The target was DNA-directed RNA polymerase subunit Rpo4 from a Candidatus Woesearchaeota archaeon.

Target sequence: MKPKIISEEPMTLVEVKEYLKRLKEKNIELGFRAAKTEEYLNQVPVLDKKTAIELKEKLESLKITRLKPAMIVKIVDLVPKTLDDLKAVLQGFQSSVSTEDMKKILSVINDVVKE

Starting minibinder: SLFDDFLDNASPGDFVEDKNGYLFEARSARDEDGNPLVAIYAFDRRSRAVAILYLYPDGRTYVEDFQ

The two are predicted to dock like this:
Amino acid sequence: MKPKIISEEPMTLVEVKEYLKRLKEKNIELGFRAAKTEEYLNQVPVLDKKTAIELKEKLESLKITRLKPAMIVKIVDLVPKTLDDLKAVLQGFQSSVSTEDMKKILSVINDVVKE
Amino acid sequence: SLFDDFLDNASPGDFVEDKNGYLFEARSARDEDGNPLVAIYAFDRRSRAVAILYLYPDGRTYVEDFQ
Repeated sequence: MKPKIISEEPMTLVEVKEYLKRLKEKNIELGFRAAKTEEYLNQVPVLDKKTAIELKEKLESLKITRLKPAMIVKIVDLVPKTLDDLKAVLQGFQSSVSTEDMKKILSVINDVVKE
Repeated sequence: SLFDDFLDNASPGDFVEDKNGYLFEARSARDEDGNPLVAIYAFDRRSRAVAILYLYPDGRTYVEDFQ
């Protein structure tokens, strides 16, 4: 019987990986679908936990009204380094972020994620 | 199930652009009794949710297909 959900918040892929890791550390056997999901997630490049937390917090601290929580999670998951990549990441959302604010976002990304 | 098809066809590149494949999104959630769980959504190329995997902290899972 599927659960009835009363609240949801966006969650980064790093947080999902940590959730699955904690289940395994508690010796909880993952079911078939959860194990397949973990296998897939281990192939997705994501930031380390500390960097992902820092990036999320710094993006939130910008206080950009049009930058919604789900958009921040997508940025942390995909780490767009250029204006064009950031535009692609944000294009599916109903909230429009100005070019000026996108440049602030990019500055944070490139400061936190050095490459 | 539609979620199984998603897992079979997904690739790491599917997150960068809204193109060719399913999108994979997770949400931290609570059920009607207040219990925490993770809901993992699979979306099609048209950004419509096609399936959800629900994963509880005790390892229980449930799948919902949208068709």

The structures and binding effects here are all computed, and only experiments could confirm them.

## Round 1: V16I and A26I

We begin with binder Val16, in the second helix, which had no lasting target contact, and Ala26, in the first strand, which paired its backbone with target Met11 and packed against it. Following V16I and A26I, the binder was predicted to bind less tightly than the reference, our best design so far, which at this point was the starting one.

Ile16 reached target Leu78 and Ile26 added target Val16, but the salt bridge from binder Glu25 to target Lys74 disappeared. The extra bulk may have disturbed the fit, and neither change was kept.

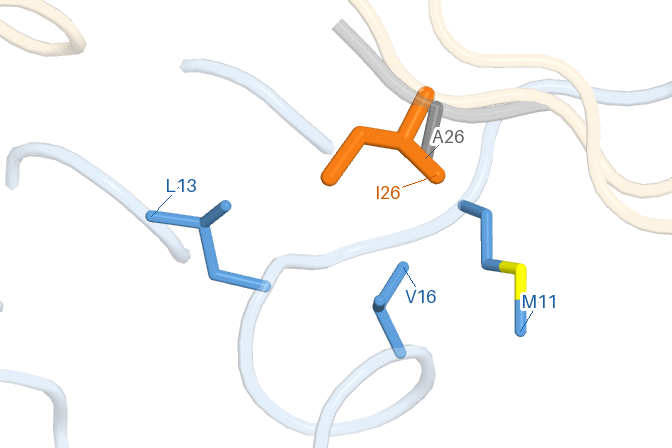
A26I beside target Met11, Leu13 and Val16, with the old side chain gray, the new one orange and target residues blue. Dashes in these pictures mark polar contacts in a single prediction; a bond that most other predictions lack is treated as absent in the text.

## Round 2: D58A

Binder Asp58 sat in a loop, just grazing target Ile28. The modeled complex suggested that D58A left binding about the same.

Alanine grazed Ile28 too, so the charge apparently contributed little. The reference stood.

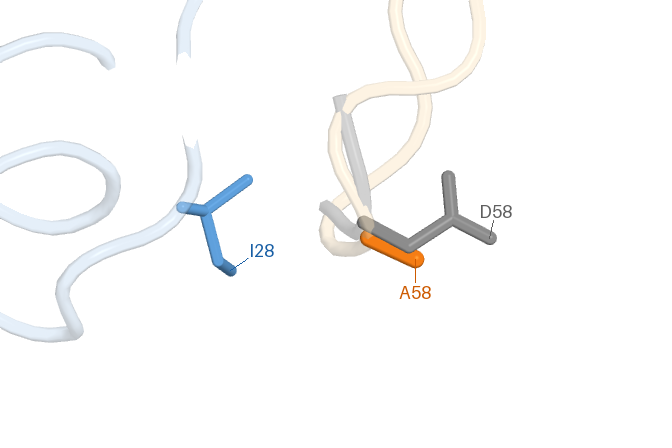
D58A near target Ile28.

## Round 3: D4Q and D58V

Binder Asp4, in the first helix, formed a salt bridge with target Arg33, while Asp58 skimmed target Ile28. The D4Q and D58V variant's predicted binding paralleled the reference.

Gln4 lost the bridge, Val58 stayed peripheral, and the binder shifted. Its Leu7, Pro12 and Phe15 lost packing, while its Tyr22 hydrogen-bonded to target Thr37 and the Arg33 backbone. These gains perhaps offset the losses, and the reference stayed.

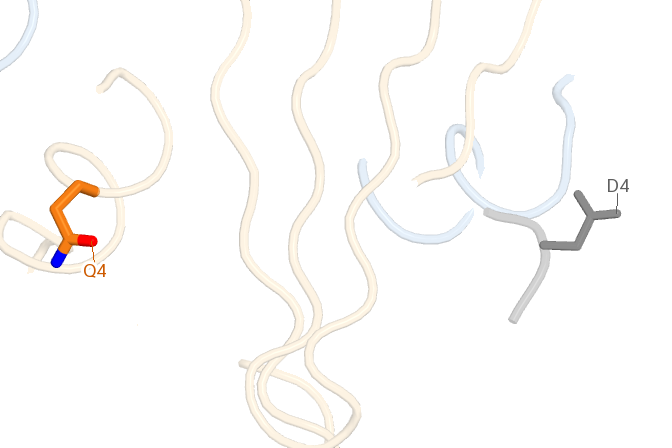
D4Q with the old binder laid onto the new pose, and no target residue near enough to draw.

## Round 4: L7A, V38T and A49S

Binder Leu7, in the first helix, rested on target Lys36. Its Val38, in the second strand, lay against target Met11 and Tyr19, and its loop residue Ala49 had no regular partner. With L7A, V38T and A49S, the binder was expected to bind less tightly.

All three positions kept their contact patterns, but binder Leu55 lost its backbone hydrogen bond to target Tyr19. Less hydrophobic surface at position 7, or a hydroxyl in the greasy patch at 38, could explain the decline. The set was dropped.

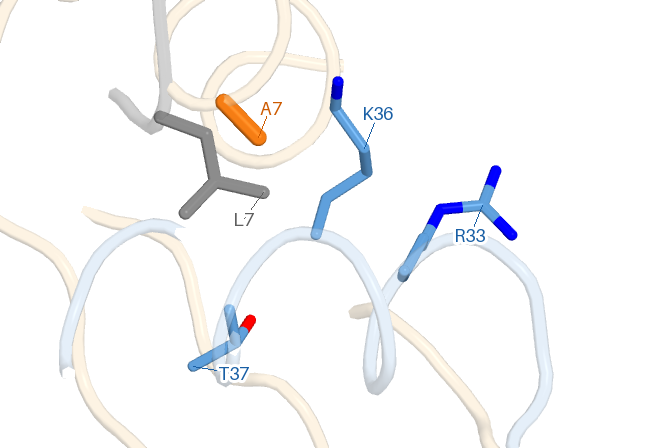
L7A beside target Arg33, Lys36 and Thr37.

## Round 5: E32Q, G59S and V63W

The binder's loop residue Glu32 paired backbones with target Lys4. In its fourth strand, Gly59 brushed target Ile28 and Gly31, and Val63 leaned on target Arg33. The model suggested that E32Q, G59S and V63W loosened binding.

Gln32 added a hydrogen bond to the Lys4 backbone, Ser59 bonded to the backbones of target Glu29 and Gly31, and Trp63 stayed on Arg33. However, binder Arg27 lost its salt bridge to target Glu8. New hydrogen bonds must repay the cost of displacing water, and perhaps these did not. None was kept.

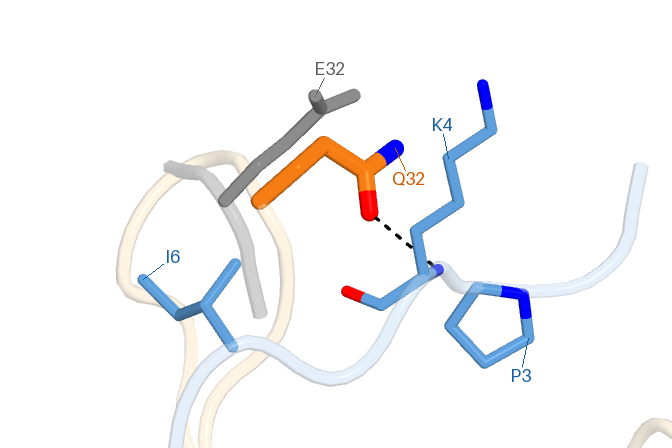
E32Q beside target Pro3, Lys4 and Ile6.

## Round 6: L7Q, P12E and R30A

Binder Leu7 touched target Lys36, Pro12 in the second helix touched target Gln43, and Arg30 in the first strand paired backbones with target Ile6 and Ser7. The L7Q, P12E and R30A variant underperformed the reference in predicted binding.

Ala30 preserved the pairing, whereas Gln7 and Glu12 both lost their hold. Putting polar groups in place of nonpolar packing was the likelier cost, and we kept the reference.

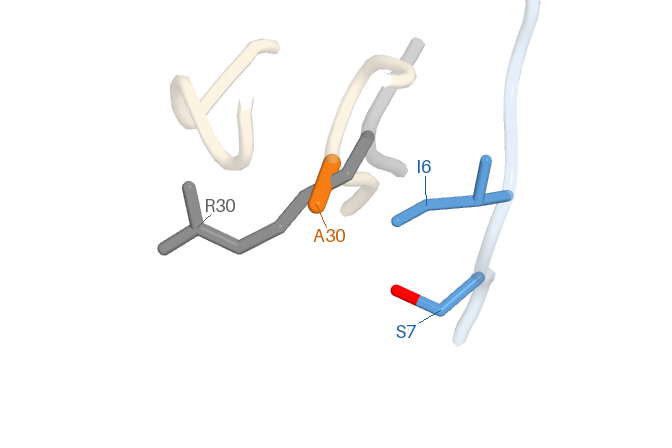
R30A beside target Ile6 and Ser7.

## Round 7: S28K

Binder Ser28, in the first strand, made a backbone hydrogen bond with target Glu9. Following S28K, the binder was predicted to bind about as tightly as the reference.

Lysine retained that bond, packed along target Glu9 and Met11, and formed a salt bridge with target Glu15. Exposed ion pairs compete with water, which may be why this brought no gain. It was not adopted.

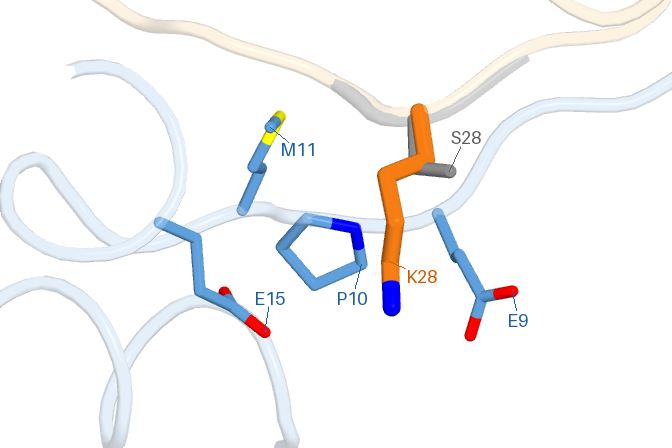
S28K among target Glu9, Pro10, Met11 and Glu15.

## Round 8: L53K and Y54L

In the binder's third strand, Leu53 packed against target Arg33, and Tyr54 against target Pro3 and Ile5. Modeling suggested that L53K and Y54L greatly loosened binding.

No reliable complex emerged, so there were no contacts to read. A positive charge beside Arg33 and the loss of an aromatic surface were both plausible causes. The pair was discarded.

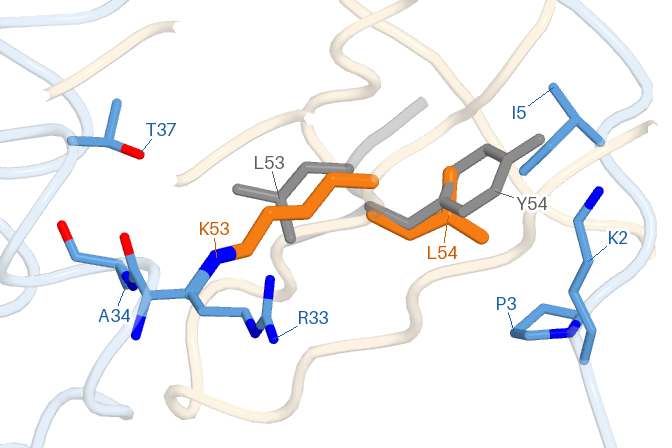
L53K and Y54L with target Lys2, Pro3, Ile5, Arg33, Ala34 and Thr37.

## Round 9: S1G, F24Y and S28P

At the binder's tip, Ser1 grazed target Arg33. In its first strand, Phe24 lay on target Tyr40 and Ser28 paired with target Glu9. The S1G, F24Y and S28P variant's computed binding fell far below the reference.

The binder could not be placed with confidence. Proline was my main suspect because, unlike serine or lysine, it lacks the backbone NH used in strand pairing, although the other changes may have contributed. The reference remained.

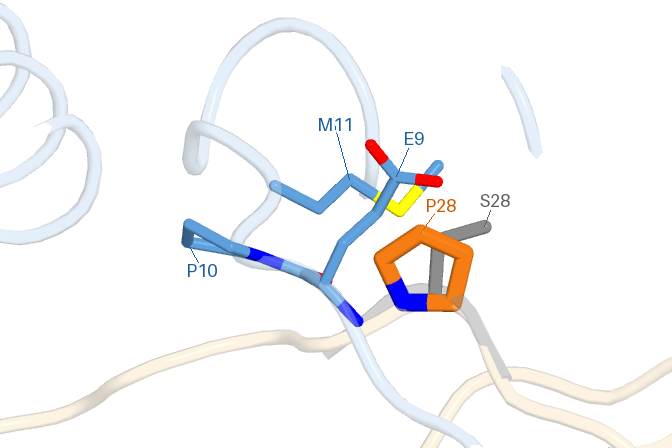
S28P beside target Glu9, Pro10 and Met11.

## Round 10: F24L

Binder Phe24 packed against Tyr40 on a target helix. Following F24L, the binder was predicted to bind more tightly, and it became the reference.

Leucine kept that contact, while binder Leu7 extended onto target Thr37 and Tyr40, and binder Ser28 onto target Met11. The smaller side chain probably let its neighbors settle closer.

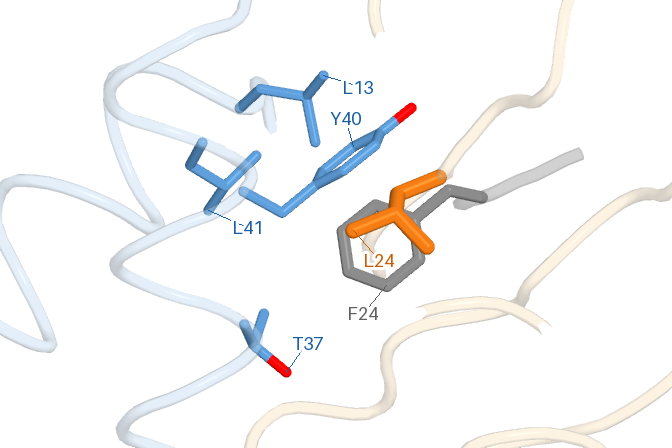
F24L among target Leu13, Thr37, Tyr40 and Leu41.

## Round 11: L7M

Binder Leu7 now spanned target Lys36, Thr37 and Tyr40. The modeled complex suggested that L7M did not appreciably change binding.

Methionine held Thr37 and Tyr40 but released Lys36, and binder Lys19 gained a salt bridge to target Asp85. Another sizable hydrophobic side chain seemed to serve equally well, so leucine stayed.

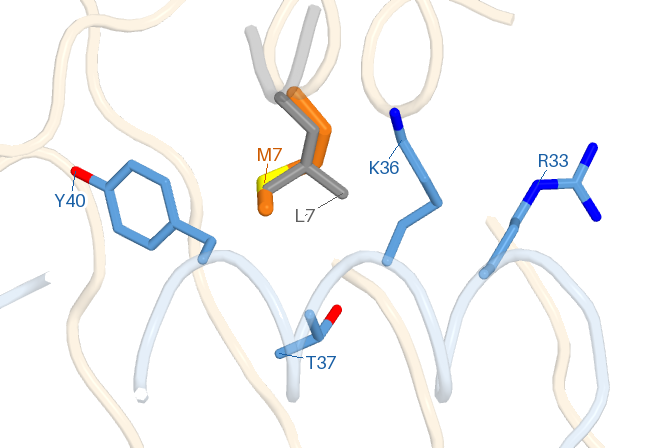
L7M beside target Arg33, Lys36, Thr37 and Tyr40.

## Round 12: R27F and E32Q

Binder Arg27, in the first strand, lay along target Glu8 and Glu9, with a salt bridge to Glu8, while binder Glu32 paired with target Lys4. The R27F and E32Q variant matched the reference in predicted binding.

Phe27 gave up the bridge but extended its packing to target Pro10, and Gln32 again added a hydrogen bond to the Lys4 backbone. Packing may have substituted for charge. Neither change went forward.

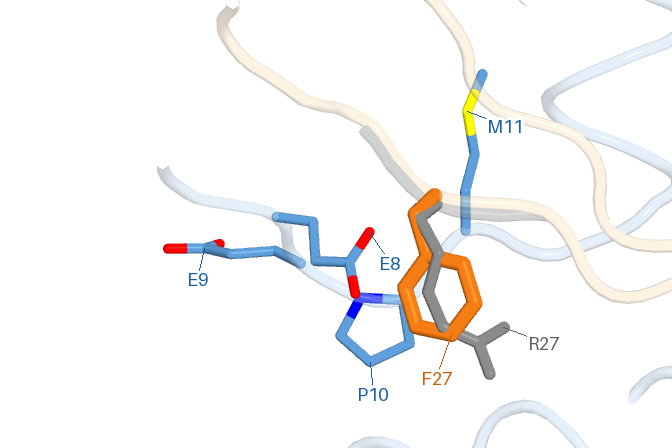
R27F beside target Glu8, Glu9, Pro10 and Met11.

## Round 13: F15W

Binder Phe15, in the second helix, contacted target Tyr40, Val44 and Leu78. After F15W, the binder was expected to bind about as tightly as before.

Tryptophan kept Leu78 but traded the other two for target Ala88 and Val89. The larger ring apparently just exchanged one patch for another, and the reference held.

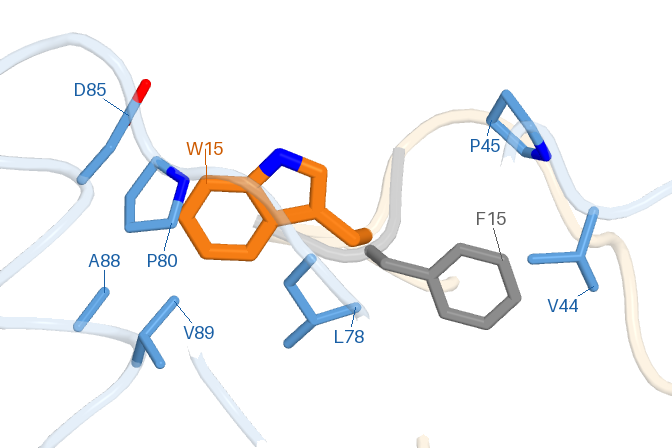
F15W among target Val44, Leu78, Ala88 and Val89.

## Round 14: D18Y and A26L

The binder's loop residue Asp18 had no stable target contact, and its Ala26 sat against target Met11. The model suggested that D18Y and A26L loosened binding substantially.

Tyr18 found no partner. Leu26 kept the backbone bond but packed on target Leu13 and Val16 instead, while binder Leu7 and Pro12 came off target Tyr40. Crowding at position 26 would fit both this and round 1, though neither isolated it. Both changes were dropped.

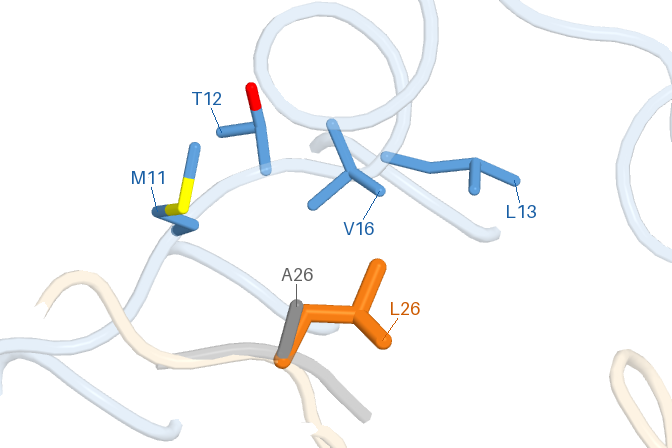
A26L among target Met11, Thr12, Leu13 and Val16.

## Round 15: S11D and L55V

The binder's loop residue Ser11 had no persistent contact in the reference, and Leu55, in its third strand, packed against target Tyr19 and Leu23. The S11D and L55V variant outperformed the reference in predicted binding and replaced it.

Asp11 only brushed target Tyr40. Val55 let go of Leu23 but stayed on Tyr19 and restored the backbone hydrogen bond to it, and binder Ile40 reached target Val16. A compact, strand-favoring valine may have seated the sheet better, while aspartate may have capped the following helix, so the credit belonged to the pair.

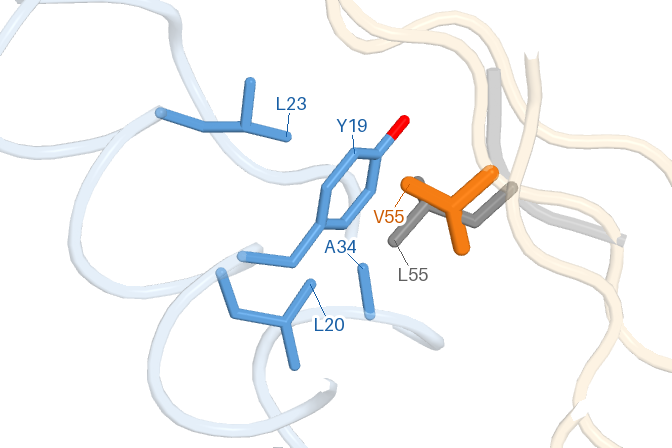
L55V among target Tyr19, Leu20, Leu23 and Ala34.

## Round 16: P12L and Y62L

Binder Pro12 nestled against target Tyr40, Gln43 and Val44, and Tyr62, in the fourth strand, covered target Met1, Lys2 and Pro3. Following P12L and Y62L, the binder was predicted to bind less tightly.

Leu12 lost Val44, Leu62 retained only Pro3, and binder Leu37 and Tyr56 slipped off Pro3 as well. Leucine seemed a poor stand-in for the shape of either ring, and the reference was unchanged.

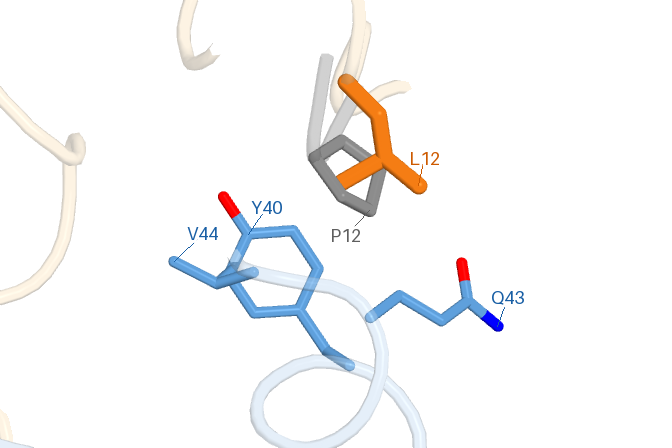
P12L beside target Tyr40, Gln43 and Val44.

## Round 17: E32Y and V55Y

Binder Glu32 paired with and packed on target Lys4, while binder Val55 packed on and hydrogen-bonded to target Tyr19. The modeled complex suggested that E32Y and V55Y sharply weakened binding.

Both backbone bonds survived. Tyr32 turned toward target Ile6 and Tyr55 added target Leu23 and Ala34, but binder Ile40 left target Val16. The bulk at 55 may have propped the sheet away, though the contacts hardly explained so large a drop. Neither change was retained.

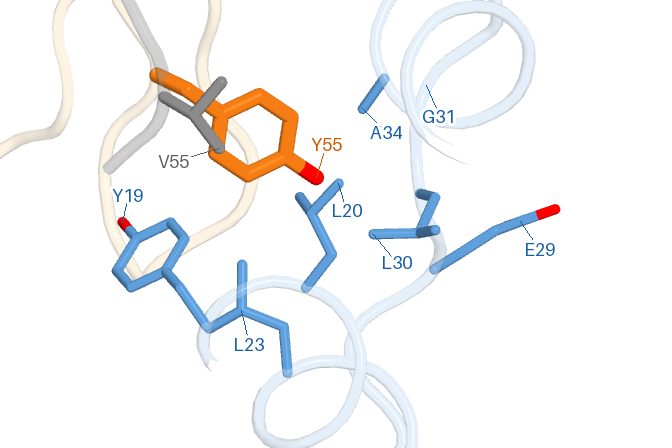
V55Y among target Tyr19, Leu20, Leu23 and Ala34.

## Round 18: F15Q, Y41E and F66L

Binder Phe15 now touched target Leu13, Val44 and Leu78. Its Tyr41, in the second strand, packed on and hydrogen-bonded to target Glu8, and Phe66, in its tail, had no steady partner. The F15Q, Y41E and F66L variant surpassed the reference in computed binding, and all three changes were kept.

Gln15 packed against target Leu13, Tyr40 and Val44 and hydrogen-bonded to Tyr40, and the salt bridge from binder Glu25 to target Lys74 returned. Neither Glu41 nor Leu66 engaged the target. Glutamine's blend of packing and polarity was a plausible source of the gain, but it was not tested alone.

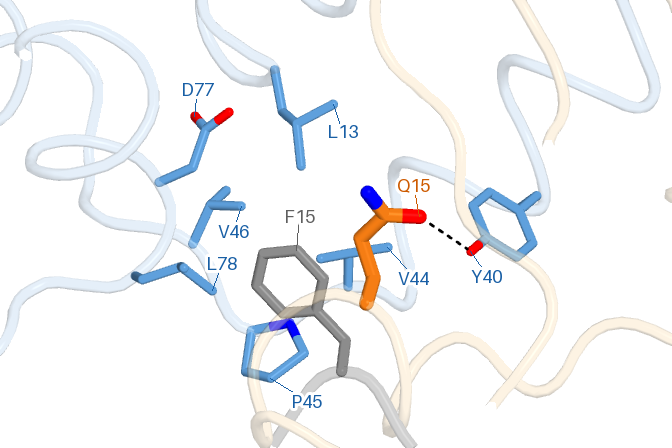
F15Q among target Leu13, Tyr40, Val44 and Leu78.

## Round 19: Q15S and A26Y

Binder Gln15 held target Leu13, Tyr40 and Val44, and binder Ala26 still rested on target Met11. Following Q15S and A26Y, the binder was predicted to bind less tightly.

Ser15 merely grazed target Leu78. Tyr26 spread over target Met11, Thr12, Leu13, Val16 and Leu41, yet binder Phe6, Pro12 and Val16 lost packing. Serine was probably too short, tyrosine too large, or both, and the pair was set aside.

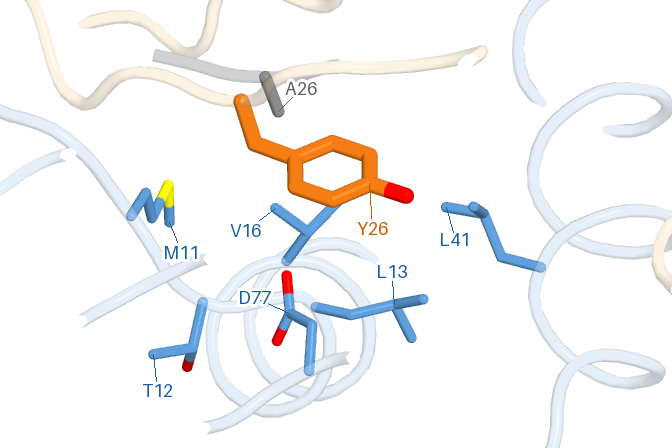
A26Y among target Met11, Thr12, Leu13, Val16 and Leu41.

## What this target wants

The best design came from round 18 and carried S11D, F15Q, F24L, Y41E, L55V and F66L. Its interface was confidently modeled, and its predicted binding was far better than the starting design's.

Final sequence: SLFDDFLDNADPGDQVEDKNGYLLEARSARDEDGNPLVAIEAFDRRSRAVAILYVYPDGRTYVEDLQ

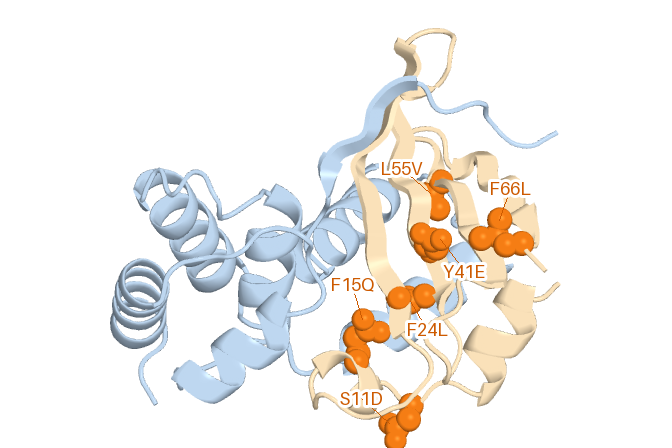
The final complex, with the target pale blue, the binder pale orange and the side chains that differ from the start as orange spheres.

The predictions favored a binder strand running along the target's edge, with positions 26, 28, 30 and 32 pairing backbones with target Met11, Glu9, Ser7, Ile6 and Lys4. Around target Tyr40, they favored leucine at binder position 24, leucine or methionine at 7, proline at 12 and, as part of a combined change, glutamine at 15. Against target Tyr19, the best design used compact valines at 38 and 55, and it covered the target's N-terminus with Leu37, Tyr54, Tyr56 and Tyr62.

Salt bridges from binder Asp4, Glu25, Arg27 and Glu64 reached target Arg33, Lys74, Glu8 and Lys2, although those from Asp4 and Arg27 appeared replaceable, and position 58 tolerated change.

The warnings all came from combined changes, so they remain inferences. The predictions argued against proline in the pairing strand, enlarging Ala26, an aromatic ring at 55, and charged or polar residues at packing positions such as 7, 12, 38 and 53. Overall, they favored side chains that let the whole interface settle over those that simply touched more of the target.